# Reading a minibinder interface, one side chain at a time

Our target is the single-stranded DNA-binding protein from Flavobacteriales.

Target sequence: MSTSVNKVILVGNLGTDVKSHKFSDGNMVVNFPVATSESYINRDTGEKVDVTDWHNITARNKLAELCEKFLKKGSKVYIEGKLKTRKFDDNGVTKHVTEVIADNVLFLSNLIGKPLENSMDLDD

Starting binder sequence: DSFRLDDPDDVEQFYRDQLALYDEIIARPDLSDRGRRDFRAEKAAMQRRFDRWQVRRAARRAAQ

The two are predicted to dock like this:
Amino acid sequence: MSTSVNKVILVGNLGTDVKSHKFSDGNMVVNFPVATSESYINRDTGEKVDVTDWHNITARNKLAELCEKFLKKGSKVYIEGKLKTRKFDDNGVTKHVTEVIADNVLFLSNLIGKPLENSMDLDD
Amino acid sequence: DSFRLDDPDDVEQFYRDQLALYDEIIARPDLSDRGRRDFRAEKAAMQRRFDRWQVRRAARRAAQ
């Protein structure tokens, strides 16, 4: 057996609401895009350049249910998972799509400043 | 409350799984000092939500 590593770790924001589908056998799947951004300084101009990458996330069953309940467009999320590439035929041409199959998801609180919306508002 | 589930045992396991994942991330040697500080703050917020939820759960059990 060859040694392989297939691990993805992402922190980013959802680009849309979660798309979900429940199958007749009780299985559930969700799909949603997550954006990650990096910045660098252009050495010729001195200007900050932002680069955004979009990642197609798939989660299944219990994790899918949690994602549907807790995530919406703009939600910040930490994801661990693996890359999966699947093939499909498009007008006679074999094409590939790569997705992240989520194994673990951390539902991050909103850092921009609404901590009082959590349950400790009981002091009101 | 963004972390509600209908089954109390599922809700407890959700909090415990989330807190354990925070600990794994915070322990990574490749995490920057700023990143570690940020994740510690997020974990603290999650822990406070869990503590409050546990108090509410105990009160509901006592009232039954």
């Amino acid at each position: 057996m060859s040694t392989s590593v297939n691990k993805v770790i992402l922190v980013g924001n959802l680009g849309t609401d979660v798309k979900s589908h429940k199958f007749s056998d009780g299985n559930m799947v969700v799909n949603f895009p997550v954006a990650t951004s990096e910045s660098y300084i252009n050495r010729d101009t001195g200007e900050k350049v932002d680069v955004t990458d979009w990642h197609n996330i798939t989660a299944r069953n219990k994790l899918a249910e949690l994602c549907e309940k807790f995530l919406k467009k703009g939600s910040k999320v930490y994801i661990e998972g693996k890359l999966k590439t699947r093939k499909f035929d498009d007008n006679g041409v074999t094409k590939h799509v790569t997705e992240v199959i989520a194994d673990n998801v951390l539902f991050l609180s909103n850092l921009i400043g609404k901590p009082l919306e959590n349950s400790m508002d009981l002091d009101d | 409350d963004s972390f509600r589930l209908d089954d109390p045992d599922d809700v407890e396991q959700f909090y415990r799984d989330q807190l354990a994942l925070y600990d794994e991330i915070i322990a990574r040697p490749d995490l920057s000092d700023r990143g570690r500080r940020d994740f510690r703050a997020e974990k603290a917020a999650m822990q406070r939500r869990f503590d409050r939820w546990q108090v509410r759960r105990a009160a509901r059990r006592a009232a039954q």

Every structure and binding outcome we discuss is a computed prediction; none has been measured.

## The two helices and their surroundings

We begin with E24R, in the binder's first helix, where Glu24 makes no lasting contact with the target. The mutation is predicted to improve binding and gives us a new working design. Arg24 forms a salt bridge with target Glu80, while binder Arg28 loses its own bridge to that residue. The gain probably comes from replacing a negative charge with a positive one near an acidic side chain.

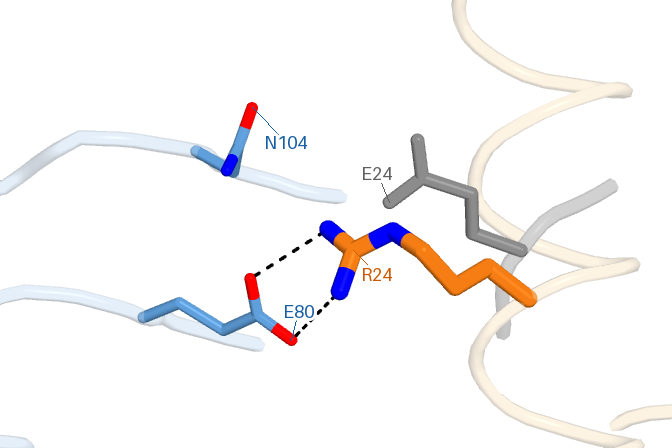
E24R beside target Glu80 and Asn104, with the old side chain in gray, the new one in orange and target residues in blue. These views use one predicted model apiece and draw its polar contacts as dashes; some don't hold up in repeat predictions, and the text doesn't count them.

Over in the second helix, A45K replaces an alanine that has no regular target partner. This variant comes out ahead in the prediction, and we carry it forward. Lys45 only grazes target Ile112, so the contacts offer little explanation.

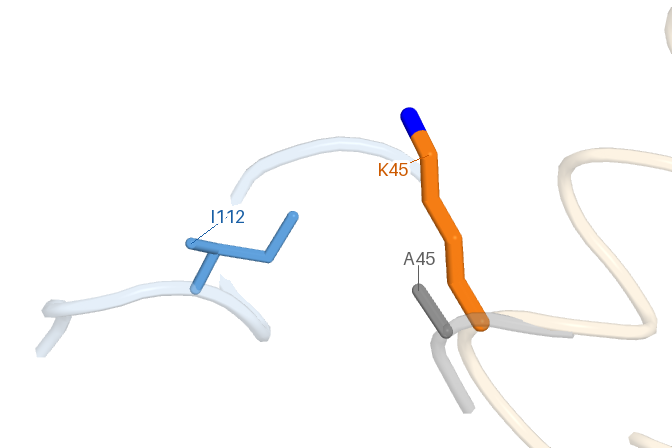
A45K, shown with target Ile112.

What about P8Y, in the first helix, where the proline does not engage the target? It is predicted to be tolerated, without benefit, so the working design keeps Pro8. The tyrosine finds no stable partner either, which may be why so different a side chain matters so little.

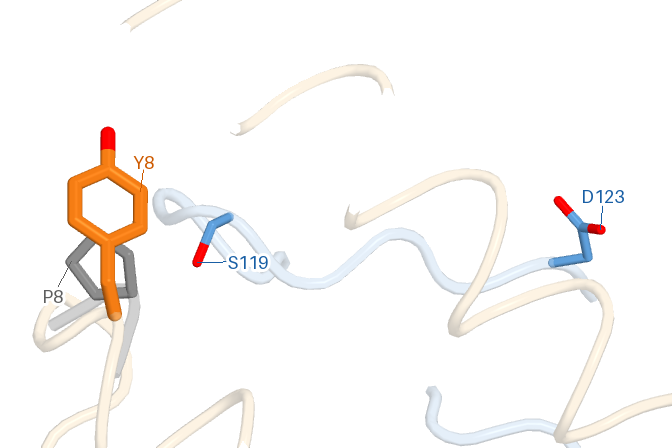
P8Y, shown with target Ser119 and Asp123.

Further along that helix, L21M changes a leucine resting against target Asn104 and Leu106. The prediction puts methionine behind, and leucine stays. Met21 keeps those partners and adds target Tyr78 and Val105, while binder Asp10 gains a salt bridge to target Lys62. But binder Phe39 trades target Tyr78 and Leu106 for Leu108, and binder Leu5 loses target Phe70. The longer side chain seems to gain its contacts at the expense of packing elsewhere.

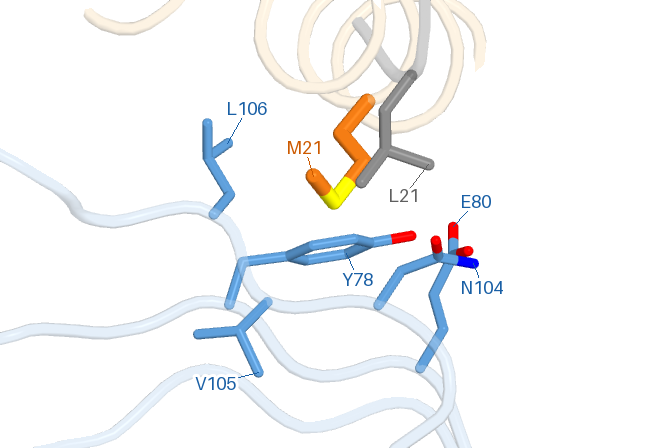
L21M among target Tyr78, Glu80, Asn104, Val105 and Leu106.

## The binder's opening loop

Now look at F3E. In the binder's opening loop, Phe3 lies against Glu65, Leu66, Lys69 and Phe70 of a target helix, and its backbone hydrogen-bonds to that glutamate. The mutation is predicted to impair binding, so we leave it. Glu3 holds no consistent contact, and the binder changes position. A carboxylate is presumably a poor substitute for a ring covering nonpolar surface, especially near target Glu65.

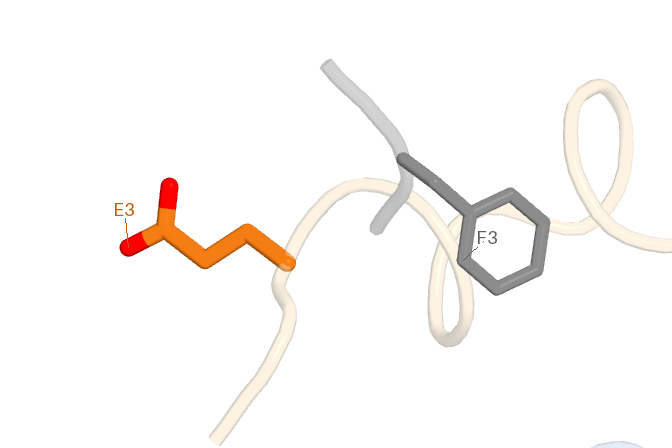
F3E, with the old binder laid onto the new pose and no target residue near enough to draw.

F3W replaces the same phenylalanine on that helix with a larger aromatic. It comes out far behind in the prediction. Of the original target partners, Trp3 retains only Lys69; the binder moves, and its Leu5 loses target Phe70. The double ring probably cannot sit where the single ring does, and Phe3 remains.

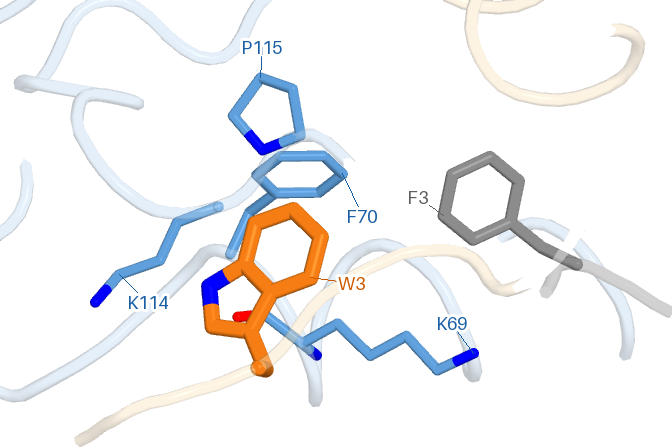
F3W with target Lys69, Phe70, Lys114 and Pro115, the old binder laid onto the new pose.

Still in the loop, D6Y replaces an aspartate with no persistent target contact. This step is predicted to be severely damaging and is not kept. Tyr6 hydrogen-bonds to target Lys69 and leans against it, along with Ser119 and Leu122. However, the binder settles differently: its Leu5 gains target Leu66, while its Phe3 loses both Leu66 and the backbone bond to target Glu65. The new contacts may be pulling a more valuable anchor out of place.

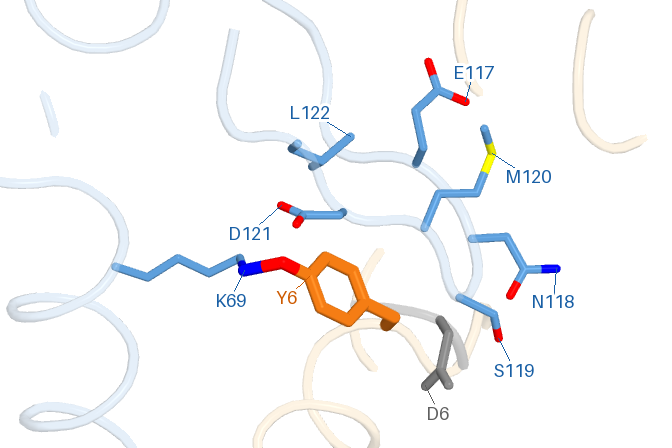
D6Y with target Lys69 and the stretch from Glu117 to Leu122.

## The first helix and the target's strands

Back on the first helix, Y22L changes a tyrosine lying across target Leu106 and Leu108. The mutation is predicted to be advantageous and joins the working design. Leu22 contacts only target Leu106, so added contacts cannot explain the gain. Perhaps the bulky ring is simply awkward to accommodate here.

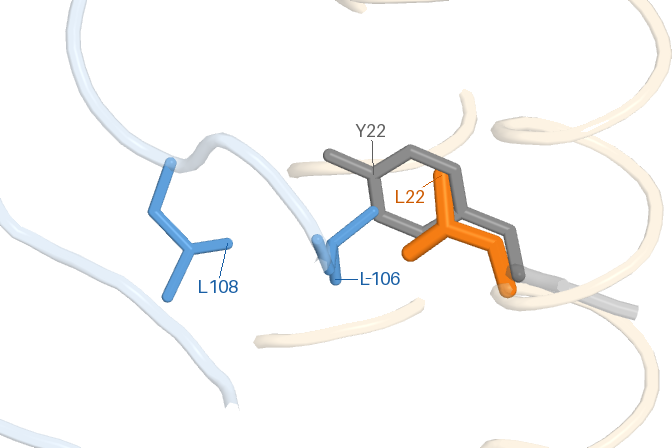
Y22L beside target Leu106 and Leu108.

One turn on, I25Y replaces an isoleucine nestled against target Tyr78. It is predicted to impair binding greatly, so Ile25 stays. Tyr25 still meets target Tyr78, and binder Arg49 gains a hydrogen bond to the backbone of target Ser109. Those contacts do not explain the loss, though crowding by the larger ring is plausible.

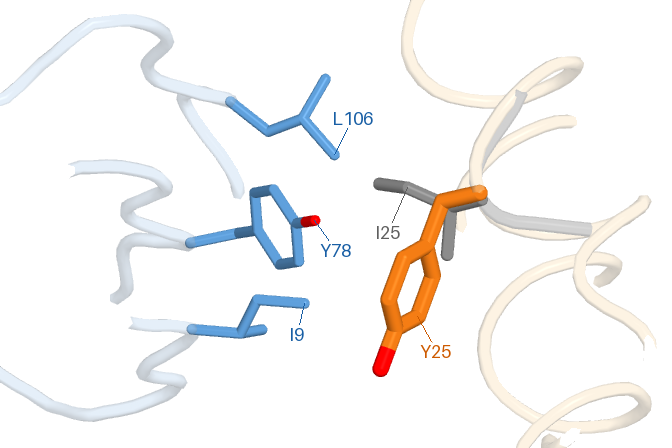
I25Y with target Ile9, Tyr78 and Leu106.

## Around the target's helix and tail

L5V shortens a binder loop residue that spans Lys69 and Phe70 on the target's helix and Pro115 and Leu116 in its tail. The two designs come out level in the prediction, and we retain leucine. Val5 contacts target Met120 instead, suggesting that this position has more than one workable arrangement.

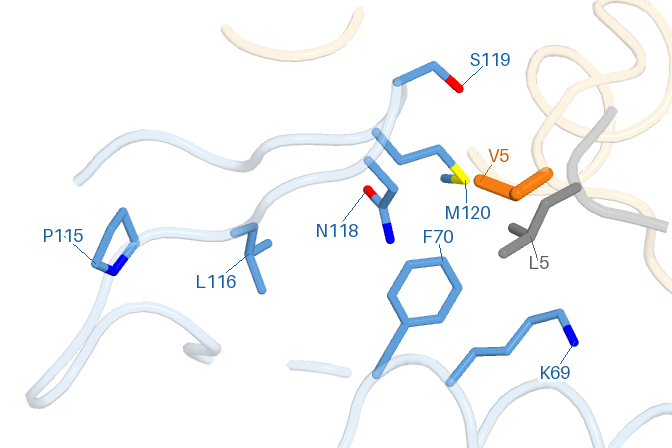
L5V with target Lys69, Phe70, Pro115, Leu116 and Met120.

Nearby, S2P changes a serine that just brushes target Lys62 and Glu65. Predicted binding is essentially unchanged, and Ser2 stays. Pro2 skims target Glu65, while binder Trp53 picks up target Met120. Position 2 appears to contribute little.

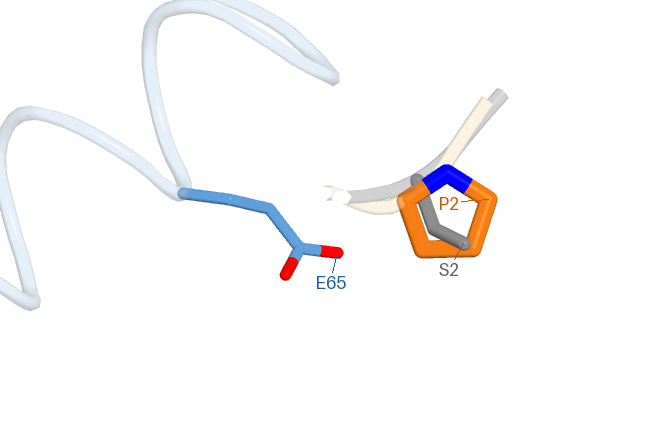
S2P beside target Glu65.

In the second helix, R49G removes a side chain that hydrogen-bonds to target Asn110. This is predicted to be tolerated, though the working design keeps arginine. Gly49 has only a faint contact with target Glu117, and binder Leu5 loses target Leu116. The hydrogen bond seems dispensable, perhaps because water satisfies these polar groups about as well.

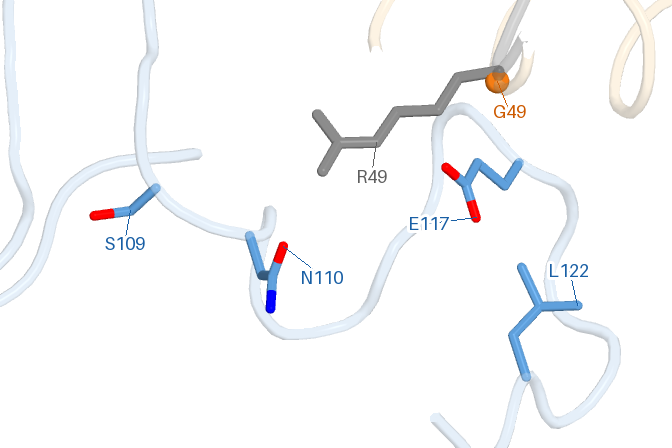
R49G with target Ser109, Asn110, Glu117 and Leu122.

A turn further along, R52K replaces an arginine with no settled target partner. Neither version comes out ahead in the prediction, so Arg52 remains. Lys52 is likewise unengaged, and binder Leu5 lets go of target Leu116. Keeping the charge at a peripheral site probably changes little.

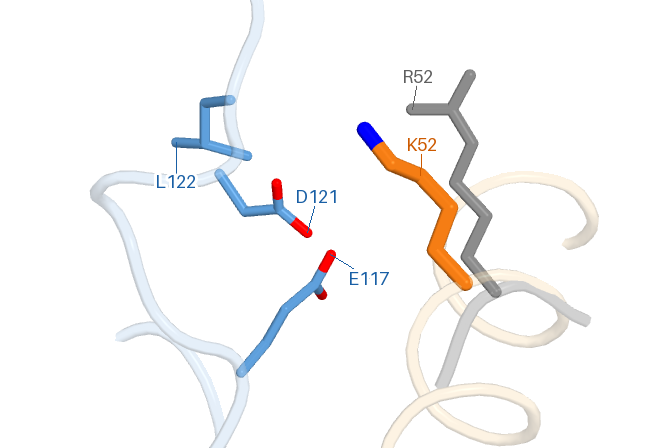
R52K with target Glu117, Asp121 and Leu122.

We return to the loop for F3Y. In the current working design, Phe3 contacts target Lys62, Leu66, Lys69 and Phe70, with its backbone bonded to target Glu65. Tyrosine comes out behind in the prediction and is set aside. It preserves the backbone bond and the contacts with target Lys62 and Leu66, but loses Lys69 and Phe70. Even an added hydroxyl apparently unseats the ring.

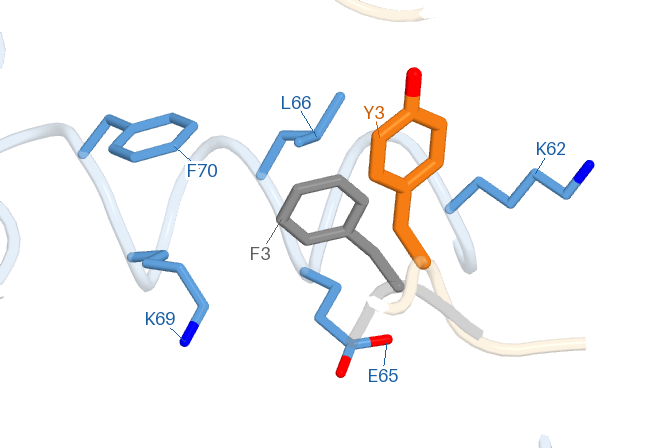
F3Y against target Lys62, Glu65, Leu66, Lys69 and Phe70.

## Across the binding face

L22S puts a small polar residue where the first helix's Leu22 meets target Leu106. The step is predicted to be neutral, and leucine stays. Ser22 scarcely reaches target Leu106, but binder Ile25 now contacts it, and binder Phe39 gains target Leu108. Since serine matches leucine, the earlier predicted gain here probably owes more to removing tyrosine than to adding leucine.

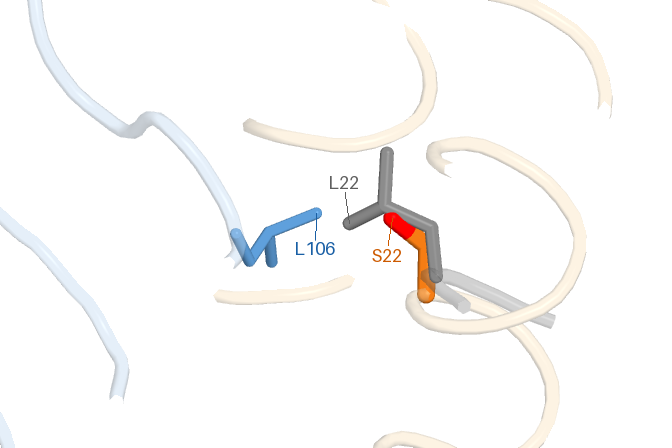
L22S beside target Leu106.

S2K brings a positive charge to the loop, where Ser2 lightly touches target Lys62 and Glu65. The prediction is a draw, leaving the working design as it is. Lys2 makes only glancing contact with target Glu65 and forms no salt bridge. A nearby opposite charge is apparently not enough.

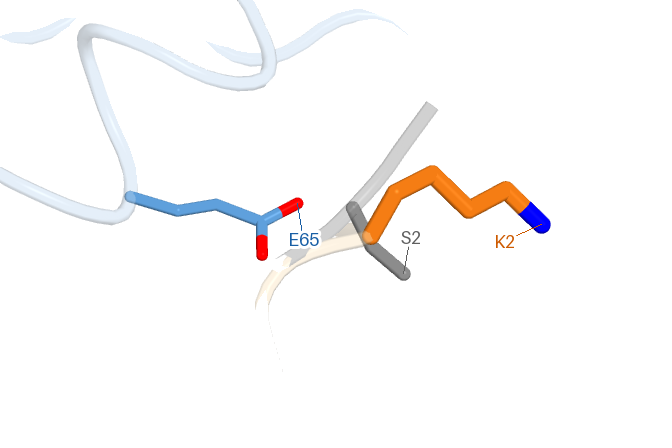
S2K beside target Glu65.

R49Y puts a ring in place of the second-helix arginine that bonds to target Asn110. It is predicted to neither improve nor impair binding, and is not adopted. Tyr49 merely skims target Asn110 and Met120. Together with glycine, this suggests that little depends on this side chain.

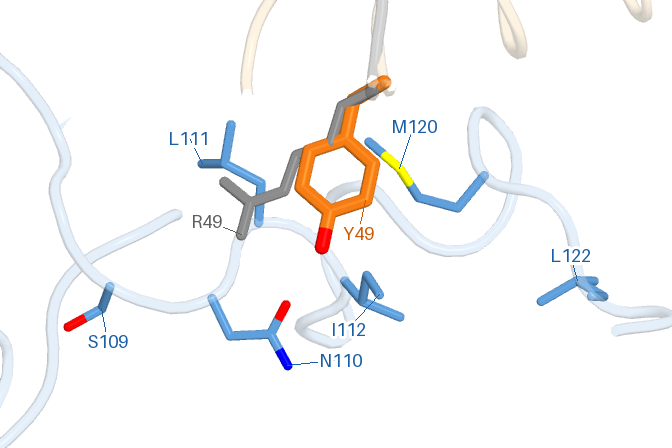
R49Y with target Ser109 through Ile112, Met120 and Leu122.

On the same helix, R52V removes the charge of Arg52, which has no sustained target contact. Valine is predicted to be tolerated, without an advantage, so arginine stays. Val52 finds no partner, and binder Leu5 again loses target Leu116. Neither that contact nor the charge seems essential.

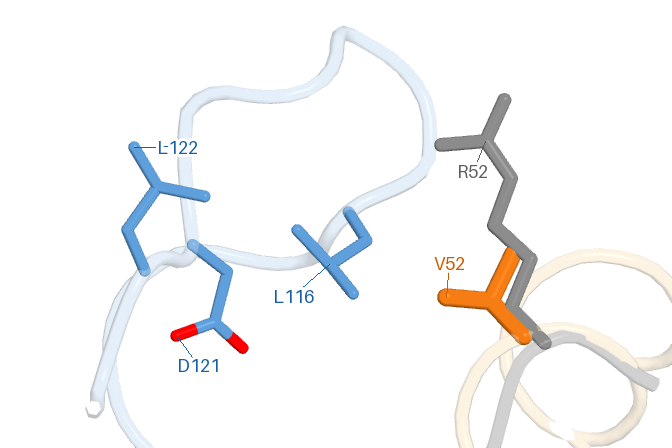
R52V with target Leu116, Asp121 and Leu122.

Now consider Q18K, in the first helix. Gln18 hydrogen-bonds to the backbone of target Val105 and Phe107 and sits against target Leu106 and Phe107. The mutation is predicted to be highly damaging, and we keep glutamine. With lysine, the prediction cannot place the binder reliably, so there are no new contacts to interpret. A glutamine amide both donates and accepts hydrogen bonds, which suits an exposed strand edge. Lysine only donates, and would probably bury an unpaired charge.

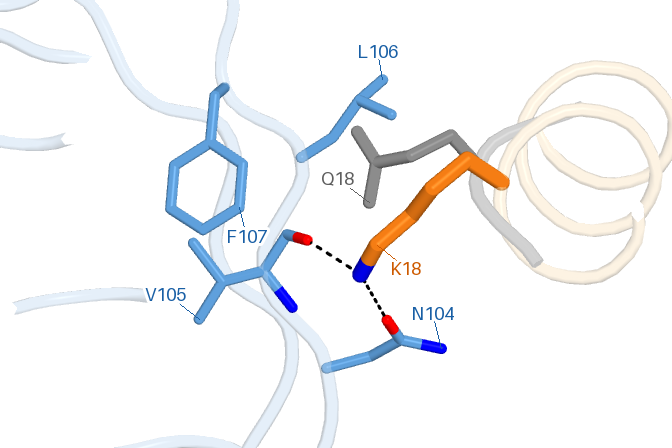
Q18K with target Asn104, Val105, Leu106 and Phe107.

## The whole interface

The best design carries E24R, A45K and Y22L. It comes out far ahead of the start in the prediction, with a confidently modelled interface.

Final binder sequence: DSFRLDDPDDVEQFYRDQLALLDRIIARPDLSDRGRRDFRAEKAKMQRRFDRWQVRRAARRAAQ

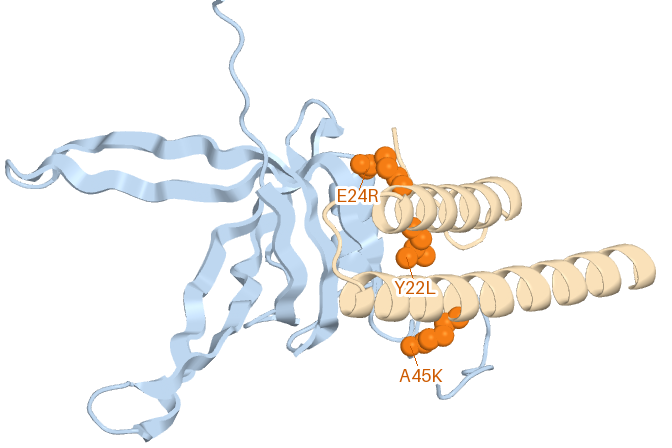
The final complex, with the target in pale blue, the binder in pale orange and side chains that differ from the start as orange spheres.

So what does this target want? The predictions favor a glutamine at binder position 18, bonded to the target's strand backbone, and a phenylalanine at position 3, seated on the target's helix. Binder Phe14, never varied here, links those surfaces by contacting target Leu66, Phe70, Phe107 and Leu111.

Over target Tyr78 and Leu106, they favor the binder's branched aliphatic Leu21 and Ile25, alongside Phe39, with something smaller than tyrosine at position 22. They also favor arginine at 24, facing target Glu80, and, for less clear reasons, lysine at 45, which lies against target Asp124 in the final model. Binder positions 2, 5, 8, 49 and 52 accept the substitutions tried.

The predictions argue against lysine at 18, methionine at 21, tyrosine at 6 or 25, and a negative charge or larger ring at 3. Above all, they favor keeping the existing anchors seated over adding contacts that disturb them.